User: The target is an N-acetyltransferase from Flavobacteriales.

Target sequence: MVSHNKFDKQFELCLENGGKAIVSYTKNGNHLNLIHSEVPTHLRGQGIGKELVLKTFDAIRKEGFTATAHCSYIKAVRQRNPLYADVIQL

Starting antibody Fv, with heavy (HC) and light (LC) chains each numbered sequentially: VH: EVQLQQSGVELVRAGSSVKMSCKASGYTFTDYFMNWVKQRPGQGLEWIGYNLPETGNTTYNEKFKGKTTLTVDKSSNTAYMQLRSLTSEDSAVYFCARDLLIGKIRLLGYWGQGTTLTVSS VL: DIQMTQIPSSLSASLGDRVSISCRASQDISNLLNWYQQKPDGTIKLLIYFTNILHSGVPSRFSGSGSGTDYSLTISNLEQEDIATYFCQQRFTIQSTFGGGTKLEIK

The two are predicted to dock like this:
């Protein structure tokens, strides 16, 4: 469900209305700096942000990257899910 | 049966480089991370880094950045580790090790037999 | 980096004994702790992962326990084939680290 848009440097979760939620990053070699997450305003509060971030962490692990959580929301998700410390540092 | 066959003993001079190999069989080579581990006598084990053969993505232990280069050849199912600017500190046994399960990073489930490197002055 | 302190560094015991090896992490590693066995010929095998899950083919006399920063490996009914050096490893962080090892001898 999460797709990796390498051109725009973001991970995308496609939503039922054709909208999307994103995690954007800057890249340093094999390491991704996760700098922003965005959920359409009218869909906030429905757990989409957590789903987006957790699926982004799974994609990062699967694709062989490592990352730092810079965005405050992404940090919070990472802190609540410590088993992602294997690829996502704070 | 998963097998990791490592290249033979290396005796090399300080200042040179060496490239050792780890040939994999019995599984889909591109699906699993290949790790490398250093063991000096009396100093235990140190994780060097890993490579994901499907993508070539490589993560290094910070201690080994600049010393090591990890590569793969997908056509021969072989992982390689190159060590450069050799010193006596590099004399050790080097292991390749595959993760046990997809998605369980650095869980070293299958090990090669090790390659002994001796660096002479 | 997370430091892994392994105690004792060496251990001598008799056949049939029950022995325990301690592994302490410098911070909480959320049970992402593995144990490896290195036989005298140098070969290394995974014994236990995620603190207490036995790898396939590992005898049931091996067990693991612990949480947070404190972990242990226990070998009950010690056998001759258990002569080896044992290493713990945390895989909680990107910079994975090992304990210093425990050499087990049978008197």
């Amino acid at each position: 469900m999460v797709s990796h848009n390498k051109f725009d440097k973001q991970f995308e979760l496609c939503l039922e209305n054709g909208g999307k939620a994103i995690v954007s990053y800057t890249k340093n070699g094999n390491h991704l700096n996760l700098i922003h997450s965005e959920v359409p305003t009218h869909l906030r509060g429905q757990g989409i942000g957590k789903e987006l971030v957790l699926k982004t962490f799974d994609a990062i692990r699967k694709e062989g990257f490592t990352a730092t959580a810079h965005c405050s929301y992404i940090k919070a998700v990472r802190q609540r899910n410590p088993l992602y410390a294997d690829v996502i540092q704070l | 049966e998963v097998q990791l066959q490592q290249s033979g003993v290396e005796l090399v001079r300080a200042g040179s480089s060496v490239k050792m190999s780890c040939k994999a069989s019995g599984y889909t080579f591109t699906d699993y991370f290949m790790n490398w581990v250093k063991q000096r006598p009396g100093q235990g084990l140190e994780w060097i880094g890993y490579n994901l053969p499907e993508t070539g993505n490589t993560t290094y232990n910070e201690k080994f950045k600049g010393k090591t280069t990890l590569t793969v050849d997908k056509s021969s199912n072989t992982a390689y580790m190159q060590l450069r600017s050799l010193t006596s500190e590099d004399s050790a046994v080097y292991f390749c090790a595959r993760d046990l399960l997809i998605g369980k990073i650095r869980l070293l489930g299958y090990w090669g037999q090790g390659t002994t490197l001796t660096v002479s002055s | 980096d997370i430091q892994m302190t392994q105690i004792p560094s060496s251990l001598s015991a008799s056949l049939g004994d029950r022995v325990s090896i301690s592994c302490r992490a410098s911070q909480d590693i959320s049970n992402l702790l593995n144990w490896y066995q290195q036989k005298p010929d140098g070969t290394i095998k995974l014994l236990i992962y995620f603190t207490n899950i036995l790898h396939s083919g590992v005898p049931s006399r091996f067990s693991g326990s612990g949480s947070g920063t404190d972990y242990s490996l226990t070998i009950s009914n010690l056998e001759q084939e258990d002569i080896a050096t044992y290493f713990c490893q945390q895989r909680f962080t990107i910079q994975s680290t090992f304990g210093g090892g425990t050499k087990l001898e049978i008197k």

Model: All structures and binding effects here are model predictions, so experiments might show something different.

User: What does HC F33N/LC F92L do?

Model: It ranks far worse than the start, which remains the template. Originally, HC Phe33 rests on target Gly64, while LC Phe92 covers target Pro82 and Ala85 and forms a backbone hydrogen bond with Asp86. With both rings gone, no reliable binding pose emerges, and either swap could be responsible.

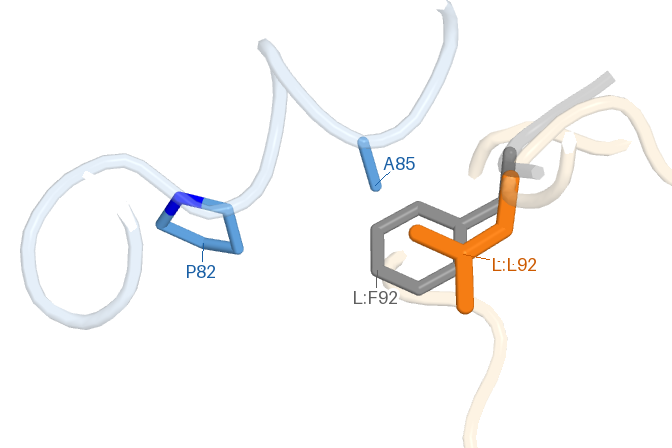
LC F92L is overlaid on the template's pose, with the old side chain gray, the new one orange, and target Pro82 and Ala85 blue. Throughout, dashed lines are the polar contacts of just the one model drawn; the text follows the consensus of the predictions, so the two can differ.

User: And HC N57K/LC F92W?

Model: This design comes out far behind in the prediction. HC Asn57 normally fits against target Asn30, Gly64 and Phe65 and hydrogen-bonds to the Glu63 backbone. A long lysine there, or a bulkier ring at LC 92, may fit poorly, but the new pose is too uncertain to tell.

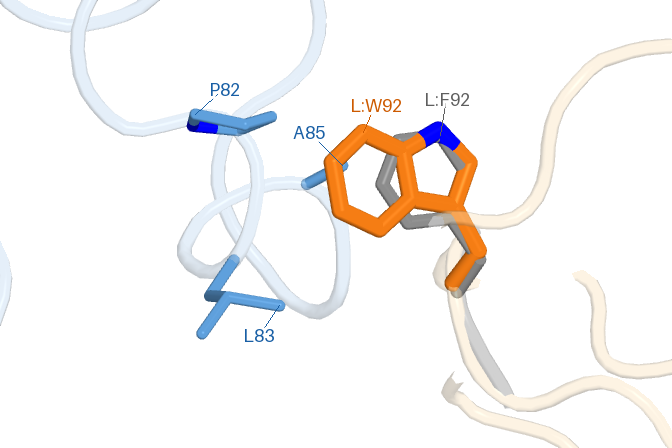
LC F92W is overlaid on the template's pose beside target Pro82, Leu83 and Ala85.

User: What about HC T59N alone?

Model: It is predicted to impair binding severely. HC Thr59 hydrogen-bonds to target Asn30 and leans on Thr66, whereas the asparagine design cannot be placed reliably. Asparagine can also form hydrogen bonds, so threonine's branched shape or hydroxyl position probably matters.

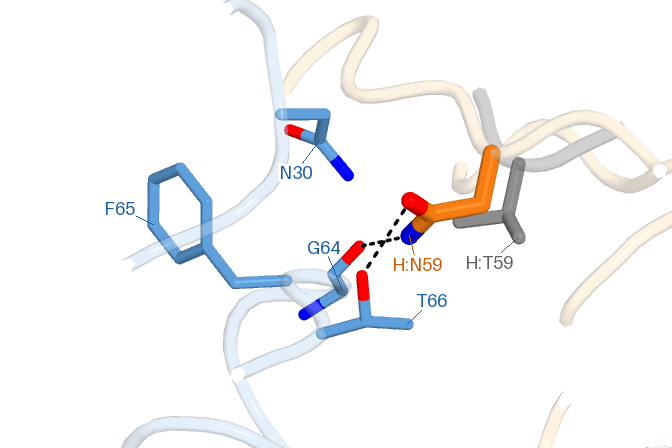
HC T59N is shown with target Asn30, Gly64, Phe65 and Thr66.

User: How does HC T55I/LC F92I fare?

Model: It is a much poorer predicted binder. HC Thr55 only grazes target Glu63, so replacing the LC Phe92 ring with branched isoleucine seems the likelier cause. The swaps are not separated, though, and there is no dependable pose to inspect.

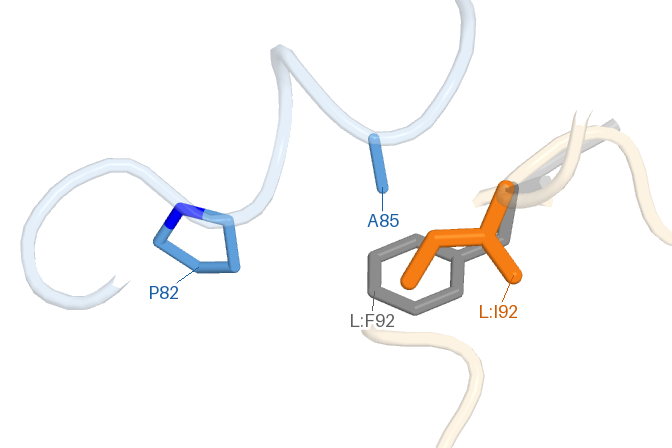
LC F92I is overlaid on the template's pose near target Pro82 and Ala85.

User: What happens with LC S30Y/I53K?

Model: It ranks better and becomes the template. In the first LC binding loop, Ser30 only brushes target Pro82 and Leu83, whereas Tyr30 lies against Pro82. Aromatic faces pair well with proline rings, which could explain the gain. LC 53 makes no lasting contact as either residue, but a contribution cannot be excluded.

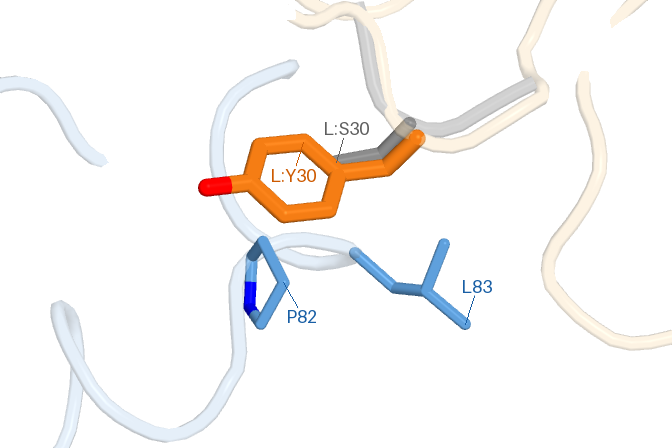
LC S30Y is shown with target Pro82 and Leu83.

User: And HC L52K/LC F92Y?

Model: Predicted binding is about unchanged, so the template stays. HC Lys52 keeps leucine's contact with target Glu63 and adds a hydrogen bond to the Lys62 backbone, without net benefit to the design. LC Tyr92 preserves the packing on target Pro82 and Ala85 and the backbone bond to Asp86, suggesting that a similar ring is tolerated.

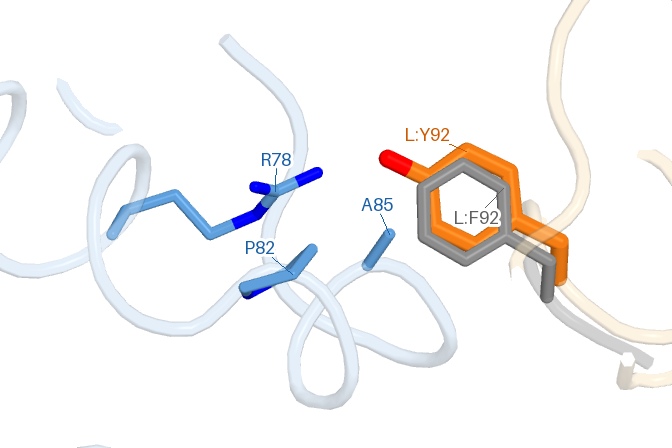
LC F92Y appears beside target Arg78, Pro82 and Ala85.

User: What does LC L32F/R91K give?

Model: It ranks far worse. LC 32 contacts target Leu83 before and after, and LC 91 only skims target Asp86 in both this design and its template. The contacts do not explain the drop.

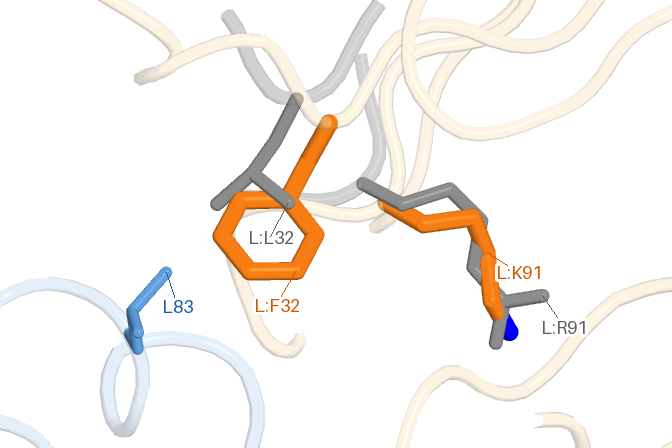
LC L32F/R91K is shown with target Leu83.

User: How about HC F33H/R106Y?

Model: The prediction puts it far behind, without a trustworthy pose. In the template, HC Arg106 in the third binding loop forms a salt bridge with target Asp86, despite lying near the like-charged Arg61. Tyrosine cannot supply that charge, and histidine makes the ring over target Gly64 smaller and more polar. Either could hurt.

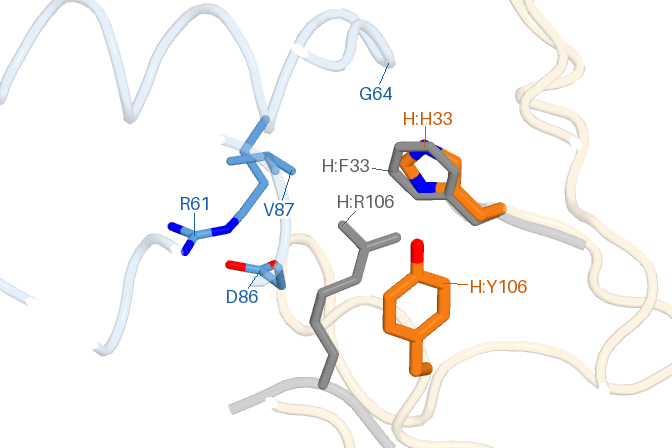
HC F33H/R106Y is overlaid on the template's pose with target Arg61, Gly64, Asp86 and Val87.

User: And HC Y50H/LC I94Y?

Model: This is a far poorer predicted binder. LC Ile94 nestles among target Thr66, Val87 and Gln89, with a backbone hydrogen bond to Ala85, while HC Tyr50 hardly reaches target Thr66 and Asp86. Tyrosine may be too large for the isoleucine's place, though the paired swaps and an unresolved pose leave that open.

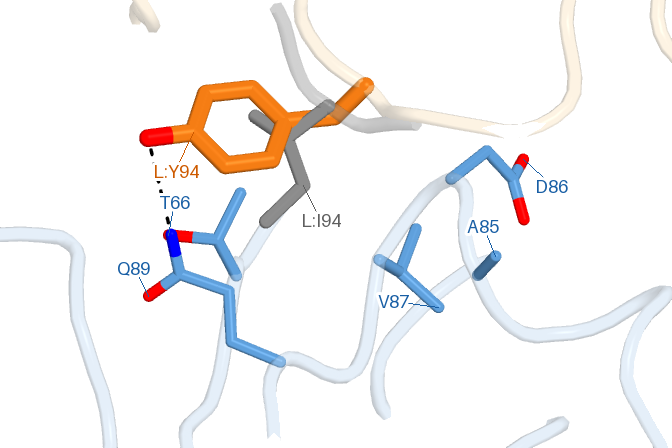
LC I94Y is shown among target Thr66, Ala85, Asp86, Val87 and Gln89.

User: What comes of HC R106P/LC L32P?

Model: It is predicted to impair binding greatly, and no convincing pose remains. The swaps remove the arginine that pairs with target Asp86 and the leucine that meets target Leu83. Proline also restricts the backbone and could distort either loop.

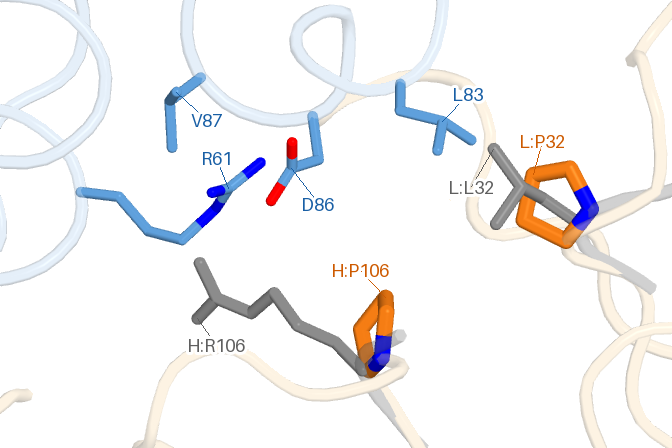
HC R106P/LC L32P is overlaid on the template's pose with target Arg61, Leu83, Asp86 and Val87.

User: What about HC L52F/R106L?

Model: It ranks far worse, and its placement is uncertain. Leucine at HC 106 cannot keep the salt bridge to target Asp86, a plausible cause. However, phenylalanine also adds bulk where HC Leu52 meets target Glu63.

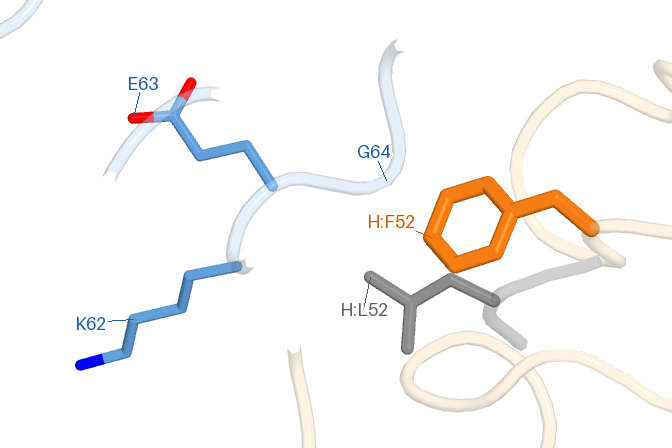
HC L52F appears beside target Lys62, Glu63 and Gly64.

User: How does HC D99T/LC T93S do?

Model: It comes out ahead in the prediction, and both swaps join the template. HC 99 has no stable target contact either way, and LC 93 still only grazes target Ala85 and Asp86. Elsewhere, HC Arg106 gains packing against target Arg61, while LC Phe92 loses its backbone bond to target Asp86. An indirect effect on loop shape or charge is possible, but the contacts give no clear reason.

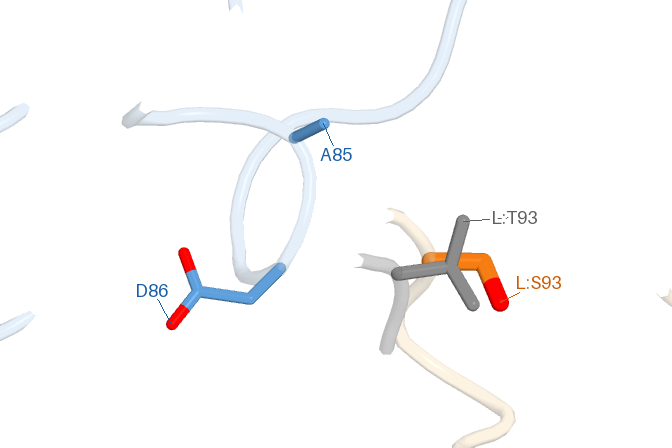
LC T93S is shown with target Ala85 and Asp86.

User: And HC I105M?

Model: This swap is predicted to improve binding and is carried forward. HC Ile105 scarcely reaches target Leu83, whereas Met105 settles against it, and LC Leu32 gains contact with target Pro82. The longer, flexible side chain probably reaches this hydrophobic patch of helix more easily.

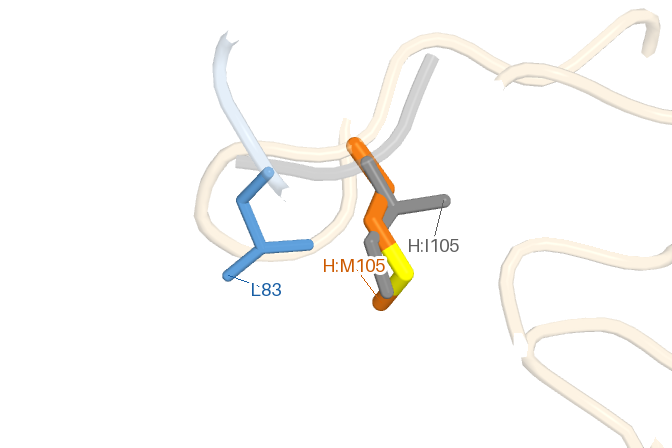
HC I105M is shown beside target Leu83.

User: What does LC F92L do by itself?

Model: It ranks far worse. LC Phe92 covers target Pro82 and Ala85 in the template, and this swap alone leaves the pose unreliable. Hydrophobicity is apparently insufficient. A flat ring of about phenylalanine's size seems preferred, consistent with the tyrosine, isoleucine and tryptophan designs.

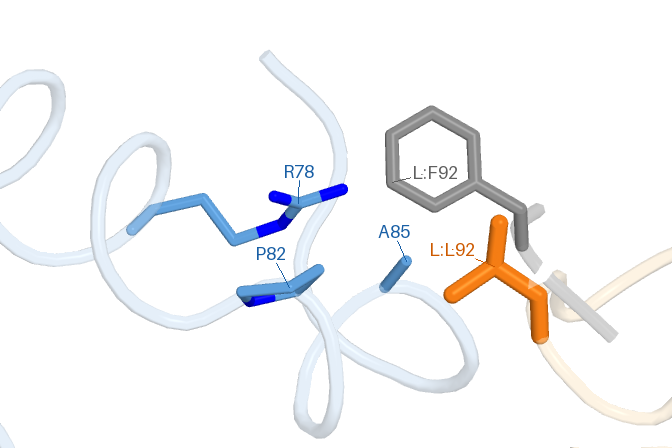
LC F92L appears with target Arg78, Pro82 and Ala85.

User: How about HC R106F/LC F50V?

Model: The design falls far behind in the prediction and has no settled pose. Here the template's HC Arg106 holds target Asp86 through both a salt bridge and a hydrogen bond to its backbone, which phenylalanine's side chain cannot do. LC Phe50 only brushes target Leu83, making the arginine the stronger suspect.

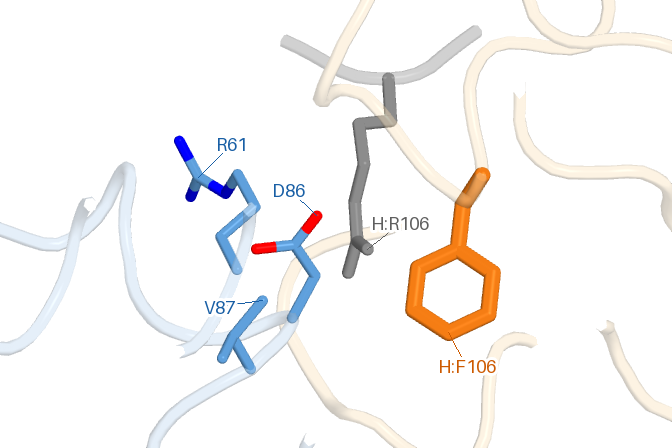
HC R106F is overlaid on the template's pose near target Arg61, Asp86 and Val87.

User: And HC F33P/LC Y30S?

Model: It is a much poorer predicted binder. HC Pro33 loses the contact with target Gly64, and LC Ser30 only skims target Pro82. HC Arg106 also loses its bond to the target Asp86 backbone, and LC Phe92 slips off Pro82. Removing these aromatic rings may therefore loosen the wider interface.

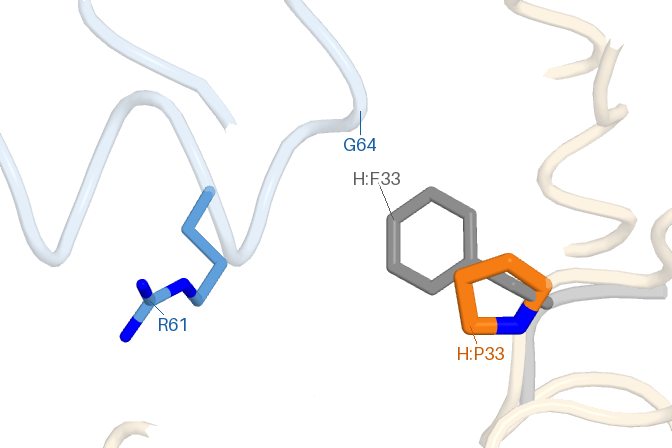
HC F33P is shown with target Arg61 and Gly64.

User: What happens with HC T58N/LC F92L?

Model: It ranks far worse and cannot be placed with confidence. HC Thr58 bonds to target Asn30 through its backbone, which asparagine could in principle retain. Since LC F92L is so damaging alone, this says little about HC 58.

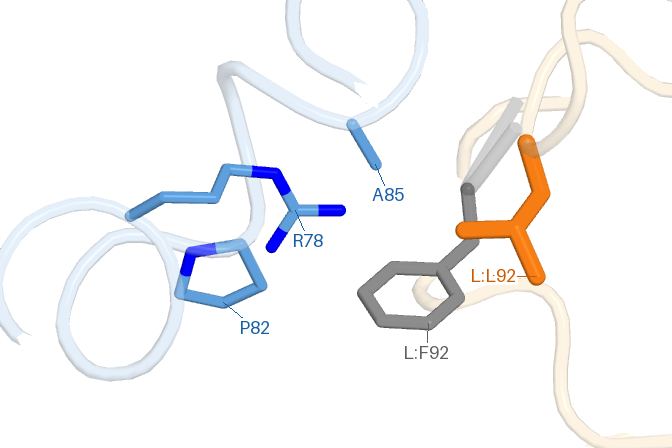
LC F92L is drawn beside target Arg78, Pro82 and Ala85.

User: And LC R91K/S93N?

Model: It ranks about level, and the template is kept. LC Lys91 retains arginine's salt bridge to target Asp86 and also packs against it, while LC Asn93, like serine, only brushes target Ala85 and Asp86. This points toward L32F as the problem in LC L32F/R91K, although the templates differ.

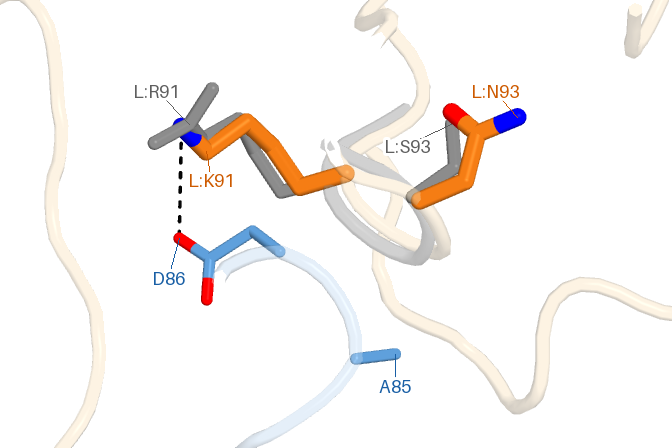
LC R91K/S93N is shown with target Ala85 and Asp86.

User: Which design is best overall, and what does this target want?

Model: The best carries HC D99T/I105M and LC S30Y/I53K/T93S. It ranks far better than the start, with moderate confidence in its predicted interface.

Its sequence: VH: EVQLQQSGVELVRAGSSVKMSCKASGYTFTDYFMNWVKQRPGQGLEWIGYNLPETGNTTYNEKFKGKTTLTVDKSSNTAYMQLRSLTSEDSAVYFCARTLLIGKMRLLGYWGQGTTLTVSS VL: DIQMTQIPSSLSASLGDRVSISCRASQDIYNLLNWYQQKPDGTIKLLIYFTNKLHSGVPSRFSGSGSGTDYSLTISNLEQEDIATYFCQQRFSIQSTFGGGTKLEIK

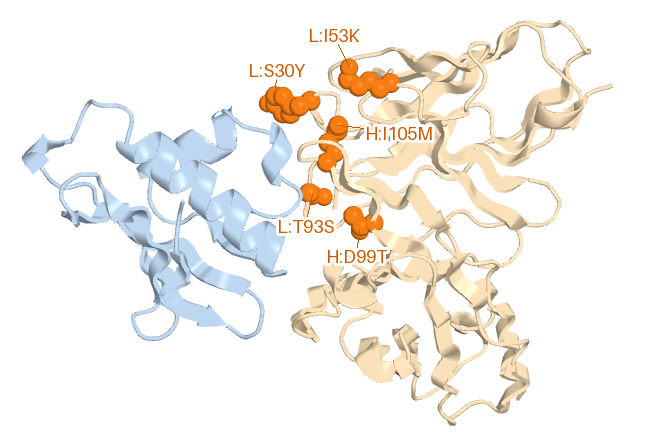
The whole complex shows the target in pale blue and the binder in pale orange, with side chains changed from the start as orange spheres.

The predictions favor hydrophobic cover for target Pro82, Leu83 and Ala85: phenylalanine or perhaps tyrosine at LC 92, methionine at HC 105, leucine at LC 32 and probably tyrosine at LC 30. They also favor positive charges around target Asp86, from HC Arg106 and arginine or lysine at LC 91. HC Lys104, never varied, adds a salt bridge to target Asp58 and hydrogen bonds to Arg61 and Tyr84.

Around target Asn30 and Glu63 to Thr66, the favored design keeps small polar residues at HC Asn57, Thr58 and Thr59, with packing from HC Phe33, HC Leu52 and LC Ile94.

The clearest swaps to avoid are LC F92L and HC T59N, each predicted to impair binding alone. On the weaker evidence of paired swaps, the predictions also disfavor replacing HC Phe33 or Arg106, putting proline in the contact loops, and adding bulk at LC 32, LC 94 or HC 57.